Designing a minibinder against bacterial XisI

The binder covers a patch of the bacterial protein XisI made of a short helix and neighbouring loops and strands. Aromatic rings and a methionine offer hydrophobic packing, while charged side chains and backbone groups offer polar partners.

Target sequence: MDKLLKYKTLVKEVLASYARQGAVEPDSKEHLETQLLFDDTNLHYQVLRIGWQGIQNTFSVIFHIDIKDGKIWVQRNISDYDIIGDLEAKGIPKEDIVLAFYSPKMRPYTGYAEA

Starting binder, 67 residues: MFSEEEREEIKKLVKENPSALKEFLKEFGITEELAEEFLEEFVDRLEEKTPDSKIALNVIKRIIEDA

Computed backbone of the complex, before any changes:
């Protein structure tokens, strides 16, 4: 399988799995939904949480992942879900994962790729 | 979310190694000189940026080890 096609598939699978587990029932009193925004052309993949909890408006990017230069760039993860562990369990090696929410200066300390 | 034990471990590492963590603290707007005063604030900001405590602790420990 082509490496890019493999990584696109795995990233979408992991993010979609997260979204299914966190989905709000249609008749719930909470008016929040989880949206998947997958751009297979430009290789940007997001999970968003959008809506209302009473008078509180929510518009939040939970995950943002890019595929760039043959690697998975985790730009944002504000959840406690171990998305990175899931990517590794799917066979993506640490040298192909960049924790992009750390600065380039701090990335050598993550144990993942720098770039 | 960091557990109470993890939060205390992070605060201890910062208290014991402020010089080694100087550049890391600075990325969160905290100077080495004020690190002890702002320990709770640092841990809150770190948790917001990296909710995975294992990764956050590993980064801190490796910075200290490299010093």
């Amino acid at each position: 399988m082509d490496k890019l096609l493999k990584y696109k598939t795995l990233v979408k699978e992991v993010l979609a799995s997260y979204a299914r587990q966190g989905a709000v029932e249609p008749d719930s009193k909470e008016h929040l939904e989880t949206q998947l925004l997958f751009d297979d052309t430009n290789l940007h993949y997001q999970v968003l949480r959008i809506g209302w909890q009473g008078i509180q408006n929510t518009f939040s990017v939970i995950f943002h992942i890019d595929i760039k230069d043959g690697k998975i760039w985790v730009q944002r993860n504000i959840s406690d879900y171990d998305i990175i562990g899931d990517l590794e369990a799917k066979g993506i090696p640490k040298e192909d994962i960049v924790l992009a929410f750390y600065s380039p200066k701090m990335r050598p300390y993550t144990g993942y790729a720098e770039a | 979310m960091f557990s109470e034990e993890e939060r205390e471990e992070i605060k201890k590492l910062v208290k014991e190694n402020p010089s080694a963590l100087k550049e890391f603290l600075k990325e969160f707007g905290i100077t080495e000189e004020l690190a002890e005063e702002f320990l709770e604030e640092f841990v809150d900001r770190l948790e917001e940026k990296t909710p995975d405590s294992k990764i956050a602790l590993n980064v801190i420990k490796r910075i200290i080890e490299d010093a």

All structures and binding outcomes here are computed predictions, not measurements. Each trial mutates the baseline, meaning the best binder so far. Residues mentioned with numbers above 67 belong to the target, and the rest to the binder.

1. Glu27Ala/Thr50Val comes out far behind the starting design in the prediction. Glu27, in helix 2, hydrogen-bonds to target Ser103 and rests against Met106, while loop residue Thr50 contacts Phe101 and hydrogen-bonds to Tyr102. Neither new side chain can hydrogen-bond, which may explain the drop, but the variant cannot be placed reliably on the target.

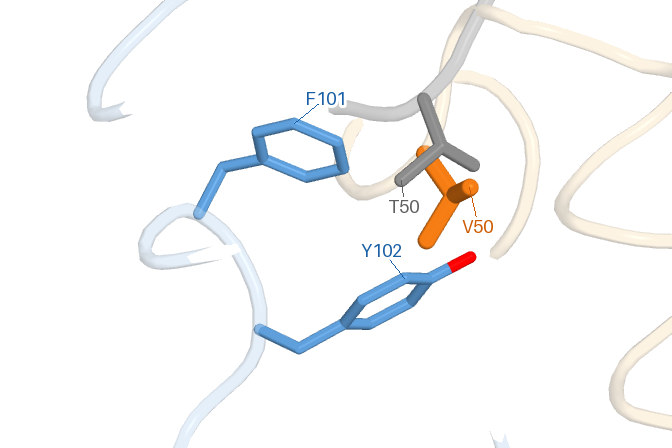
Thr50Val beside target Phe101 and Tyr102, with the old side chain gray, the new one orange and target residues blue. Throughout, dashed lines are the polar contacts of just the one model drawn; the text follows the consensus of the predictions, so the two can differ.

2. Lys49Gln/Thr50Asn ranks higher and becomes the baseline. Lys49, at the end of helix 3, only grazes the target, whereas glutamine lies against Phe101 and hydrogen-bonds to its backbone. Asn50 keeps the Phe101 contact and trades the Tyr102 bond for one to the Asn77 backbone. Amides seem to suit these accessible backbone groups, though either mutation could supply the gain.

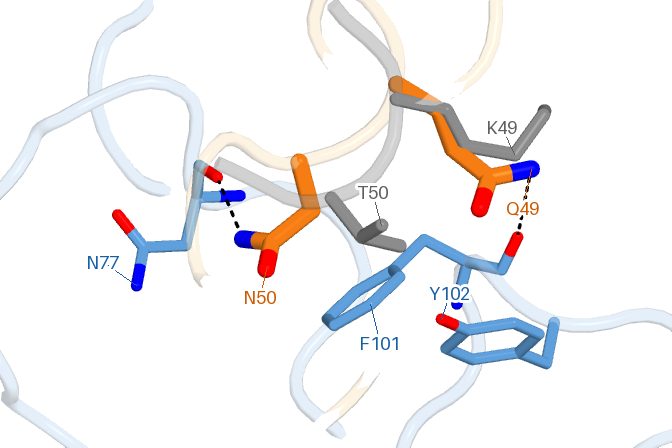
Thr50Asn and Lys49Gln with target Asn77, Phe101 and Tyr102.

3. Glu4Lys/Asn50Thr/Arg62Lys is a poorer predicted binder. Threonine recovers its bond to Tyr102 but gives up the one to Asn77. Position 4 has no lasting target contact, and either residue at 62 leans on Tyr109, so the reversion at 50 is the likeliest cause.

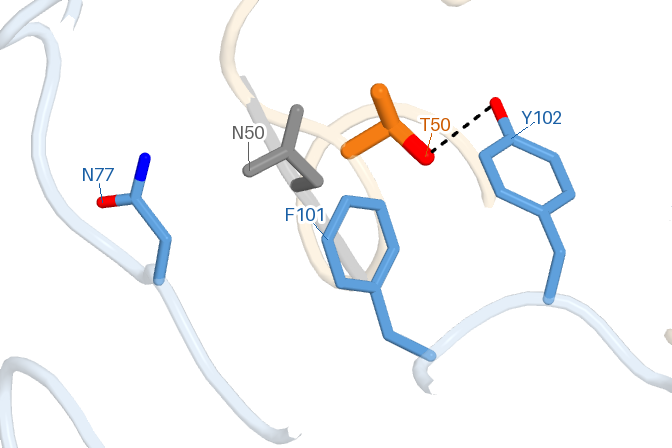
Asn50Thr among target Asn77, Phe101 and Tyr102.

4. Glu23Asp/Glu48Ala comes out ahead in the prediction, and both mutations are kept. Glu23, in helix 2, pairs with target Lys105 in the starting model but hardly meets it in the current baseline. The shorter aspartate packs against that lysine and forms a salt bridge, perhaps because it positions the charge better. Residue 48 just brushes Ile78 before and after, so its share is unclear.

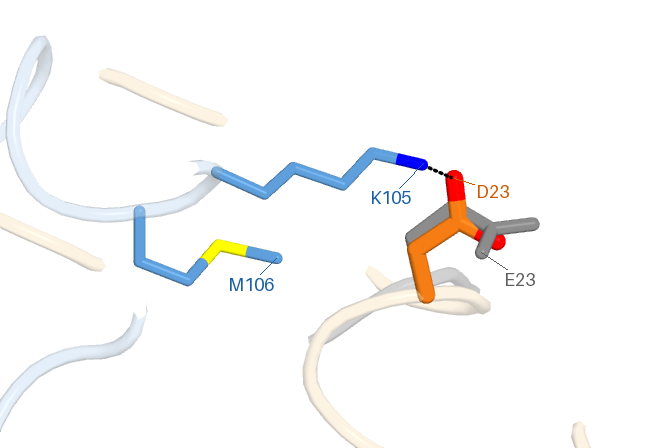
Glu23Asp near target Lys105 and Met106.

5. Ala20Pro/Asp52Asn/Asn58Arg is a better predicted binder and takes over as the baseline. In helix 4, Asn58 scarcely reaches Tyr109, while the longer arginine hydrogen-bonds to the Thr110 backbone. Asn52 removes a negative loop charge near target Asp82, plausibly easing repulsion. Pro20 makes no steady contact, although proline could stiffen its loop. The three effects cannot be separated here.

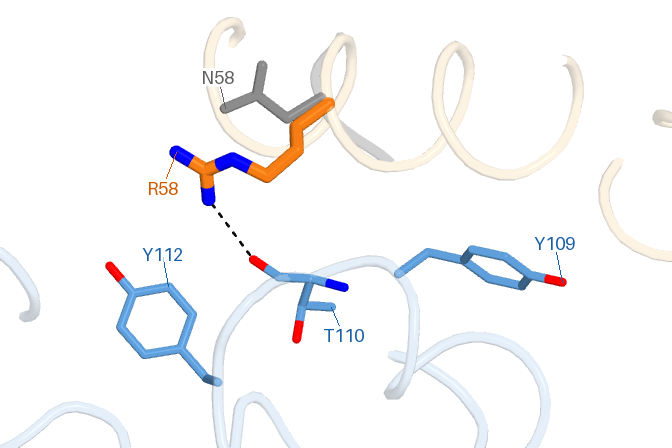
Asn58Arg with target Tyr109, Thr110 and Tyr112.

6. Met1Lys/Arg58Glu ranks lower, leaving the baseline unchanged. Residue 1 bonds to Asp80 through its backbone with either side chain. Glutamate, which cannot donate a hydrogen bond as arginine does, loses the link to Thr110, and that is the probable cost. Binder Arg62 gains a bond to the Tyr109 backbone, while Pro51 leaves Ser79.

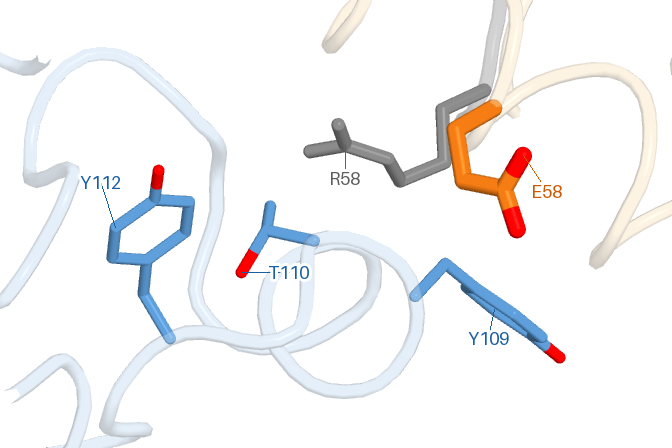
Arg58Glu with target Tyr109, Thr110 and Tyr112.

7. With Gln49Arg/Ala56Gly/Ile63Val, the design falls far behind in the prediction. Arg49 preserves the Phe101 contacts, and new bonds join the Gly56 backbone to Tyr102 and Glu27 to the Ser103 backbone. However, both the smaller Val63 and Glu27 lose Met106, and the bonds to Asn77 and Asp80 disappear. Thinner packing may be responsible, and glycine could also destabilize helix 4.

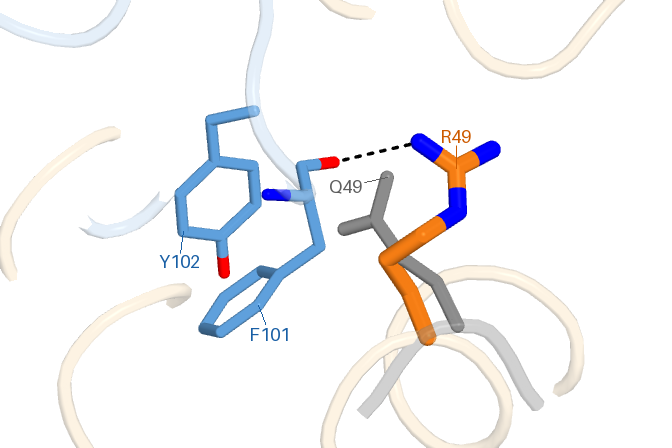
Gln49Arg beside target Phe101 and Tyr102.

8. Asp23Ser/Ala56Thr is a much poorer predicted binder. Serine still contacts Lys105, but a neutral hydrogen bond replaces the salt bridge, suggesting that the charge matters. Thr56 touches Tyr102 as lightly as alanine does, though its branched side chain suits a helix less well. Elsewhere, Gln49 shifts its packing from Phe101 to Tyr102, and Asn50 loses its Asn77 bond.

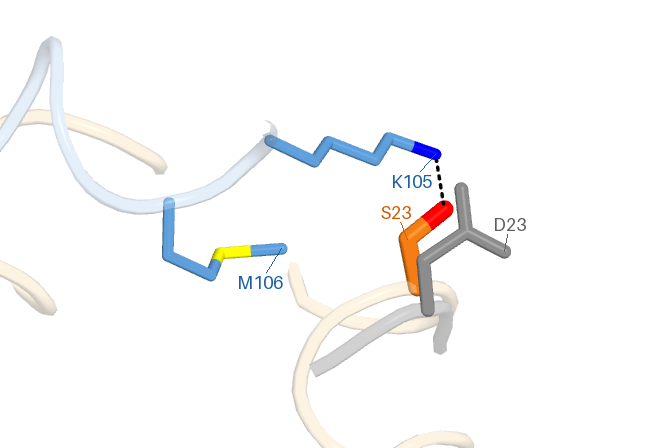
Asp23Ser near target Lys105 and Met106.

9. Glu27Asp/Pro51Gly/Ala56Ser ranks far lower. Pro51 sits against the target loop of Ile78, Ser79 and Asp80. Glycine exchanges that packing for a backbone bond to Asn77 and probably loosens the binder's loop. Asp27 still reaches Ser103 but not Met106, and Ser56 adds no contact. Ile63 also loses Met106, and the bonds from Met1 to Asp80 and Asn50 to Asn77 go too.

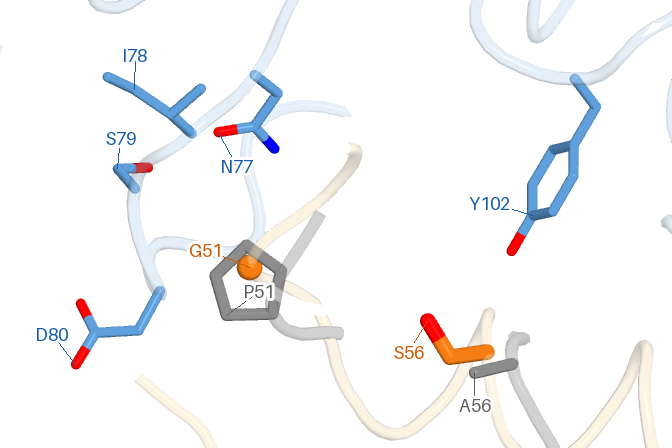
Pro51Gly and Ala56Ser with target Asn77, Ile78, Ser79, Asp80 and Tyr102.

10. The prediction puts Val59Phe/Ile63Leu far behind. In the baseline, Val59 nestles among Tyr102, Tyr109 and Thr110, and Ile63, one helical turn along, covers Met106 and Tyr109. A phenyl ring may be too bulky here, but without a trustworthy model of the variant complex that remains a guess.

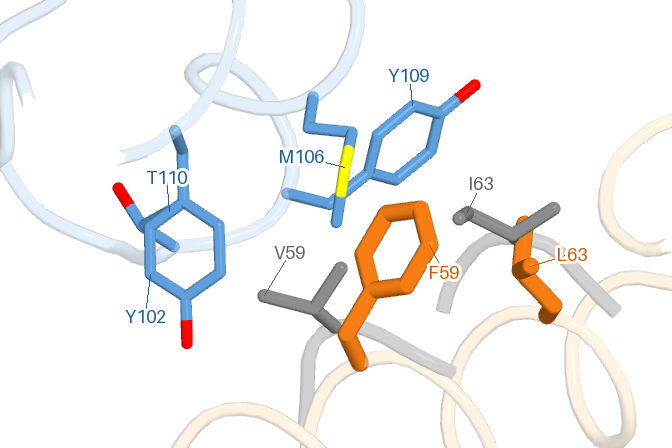
Val59Phe and Ile63Leu with target Tyr102, Met106, Tyr109 and Thr110.

11. Gln49Phe/Ile63Met ranks much lower. Phenylalanine packs against Phe101 and Tyr102 but cannot make glutamine's bond to the backbone, and Asn50 switches its bond from Asn77 to Tyr102. Met63 retains isoleucine's partners, although Glu27 loses Met106. Added aromatic contact appears a poor exchange for the two bonds to target backbone.

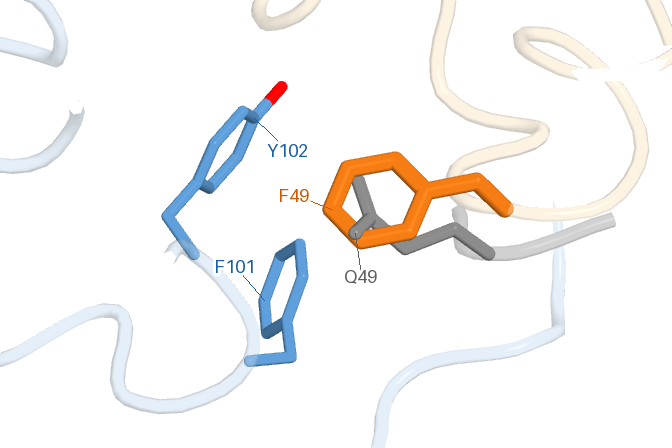
Gln49Phe beside target Phe101 and Tyr102.

12. Met1Lys/Asp66Thr comes out behind in the prediction. Asp66, near the end of helix 4, both contacts and hydrogen-bonds to Tyr109, while threonine only skims it. Lys1 keeps the backbone bond to Asp80, so position 66 is the likelier culprit. Binder residues 49, 50 and 51 also lose contacts with Phe101, Asn77 and Ile78, respectively.

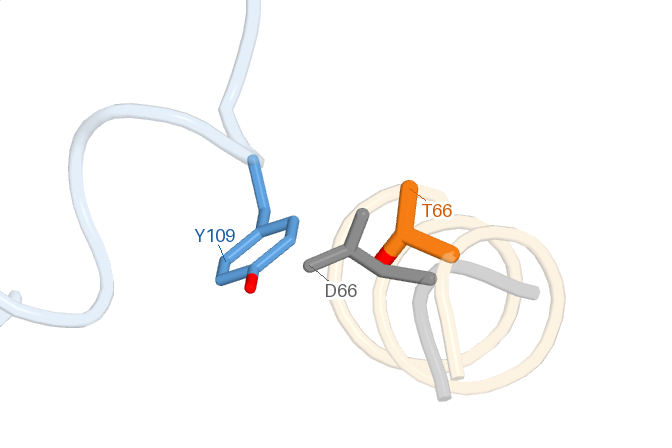
Asp66Thr next to target Tyr109.

13. Phe24Ala/Ala56Glu gives a far poorer predicted binder. Alanine removes the helix 2 ring that covers Tyr102 and Met106, while glutamate introduces a charge near Tyr102. Either could upset this hydrophobic patch, but the model finds no dependable binding arrangement to inspect.

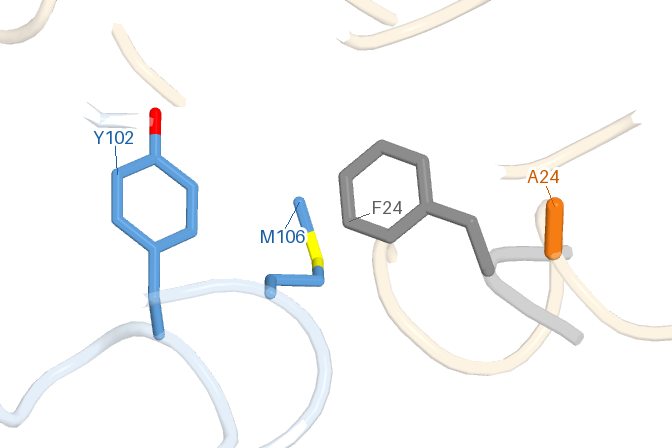
Phe24Ala with target Tyr102 and Met106.

14. Ala56Lys/Arg58Gln/Val59Met ranks lower. Flexible Met59 keeps valine's partners and adds Met106, and Lys56 stays at the fringe of Tyr102. Gln58, however, loses the Thr110 bond. Elsewhere, Glu27 engages Ser103 more fully and Asn50 bonds to Asn77 through its own backbone instead, but Met1 releases Asp80 and Pro51 leaves Ile78. The losses apparently outweigh the additions.

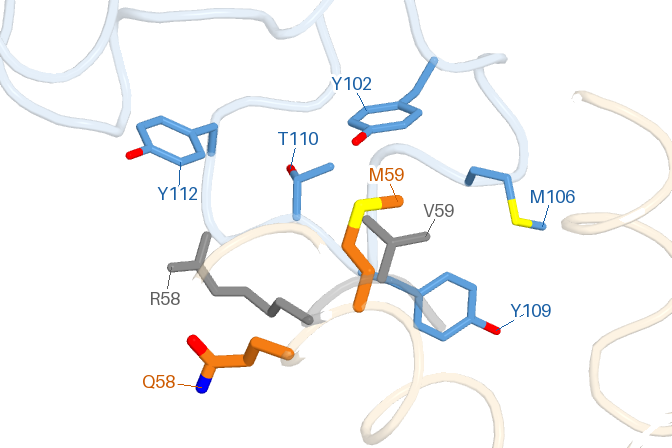
Val59Met and Arg58Gln with target Tyr102, Met106, Tyr109, Thr110 and Tyr112.

15. Ala48Arg/Gln49His/Arg58Lys lands far behind in the prediction. His49 and Lys58 lose the bonds to the Phe101 and Thr110 backbones, and Arg48 merely grazes Asn77 and Ile78. Asn50 also turns from Asn77 to Tyr102. Positive charge alone seems insufficient to hold the contact at 58, perhaps because lysine lacks arginine's broad set of hydrogen-bond donors.

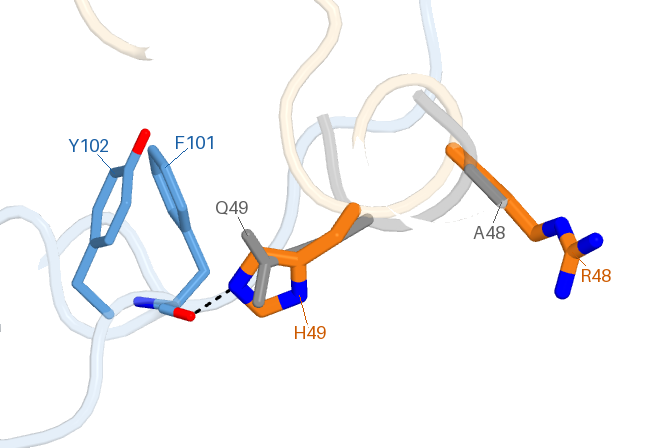
Gln49His and Ala48Arg with target Phe101 and Tyr102.

16. Phe24Tyr/Asn52Ser is a poorer predicted binder. Tyr24 keeps Met106 but loses Tyr102, so the added hydroxyl may displace the ring. Ser52 gives up a faint contact with Asp82, while its neighbour Pro51 moves from Ile78 and Ser79 to Phe101, which Asn50 no longer covers. Either disturbance could account for the result.

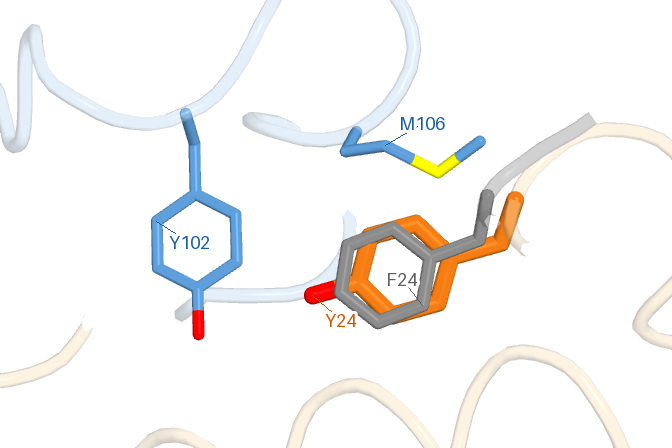
Phe24Tyr with target Tyr102 and Met106.

17. Pro51Ile/Ile63Met ranks far lower. Isoleucine replaces the rigid proline that fits against Ile78, Ser79 and Asp80, and may reshape the binder's loop. The variant's placement is too uncertain to read contacts from. Met63 keeps its partners in trial 11, but that design also ranks far lower, so it cannot be cleared.

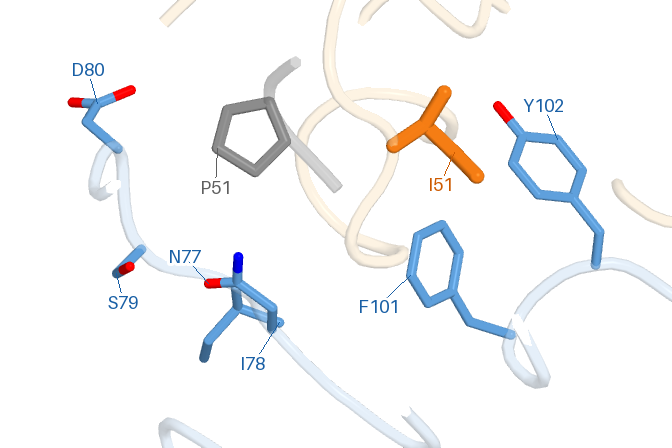
Pro51Ile, laid onto the baseline's pose, with target Asn77, Ile78, Ser79, Asp80, Phe101 and Tyr102.

The best design overall comes from trial 5 and is a far better predicted binder than the start, with a confidently modelled interface. It carries Ala20Pro/Glu23Asp/Glu48Ala/Lys49Gln/Thr50Asn/Asp52Asn/Asn58Arg.

Final sequence: MFSEEEREEIKKLVKENPSPLKDFLKEFGITEELAEEFLEEFVDRLEAQNPNSKIALRVIKRIIEDA

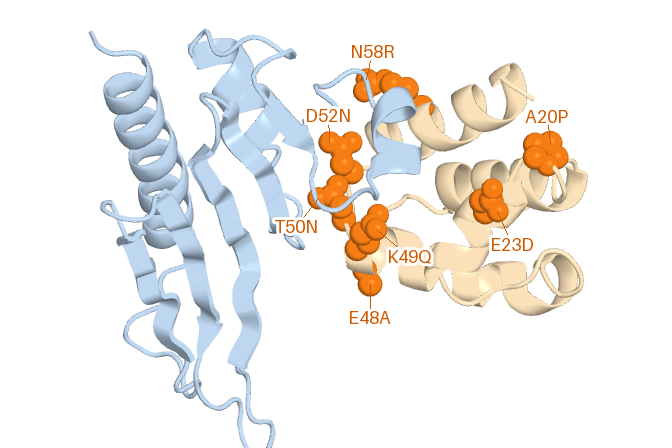
The whole final complex, with the target pale blue, the binder pale orange and side chains that differ from the start as orange spheres.

The predictions favor a closely fitted hydrophobic centre. Binder Phe24, Ile55, Val59 and Ile63 cover target Leu99, Tyr102, Met106 and Tyr109, with Arg62 also against Tyr109 and Pro51 on the loop from Ile78 to Asp80.

Around that centre, they favor side chains that hydrogen-bond to target backbone: Gln49 to Phe101, Asn50 to Asn77 and Arg58 to Thr110. The preferred acids have specific partners, Asp23 with Lys105, Glu27 with Ser103 and Asp66 with Tyr109, while position 52, near Asp82, is neutral.

Because the mutations all come in groups, these preferences are inferences. With that caution, the predictions argue against shrinking the hydrophobic side chains, adding a hydroxyl at 24 or a ring at 59, replacing Pro51 or Ala56, and swapping out the polar residues above, even for close chemical relatives.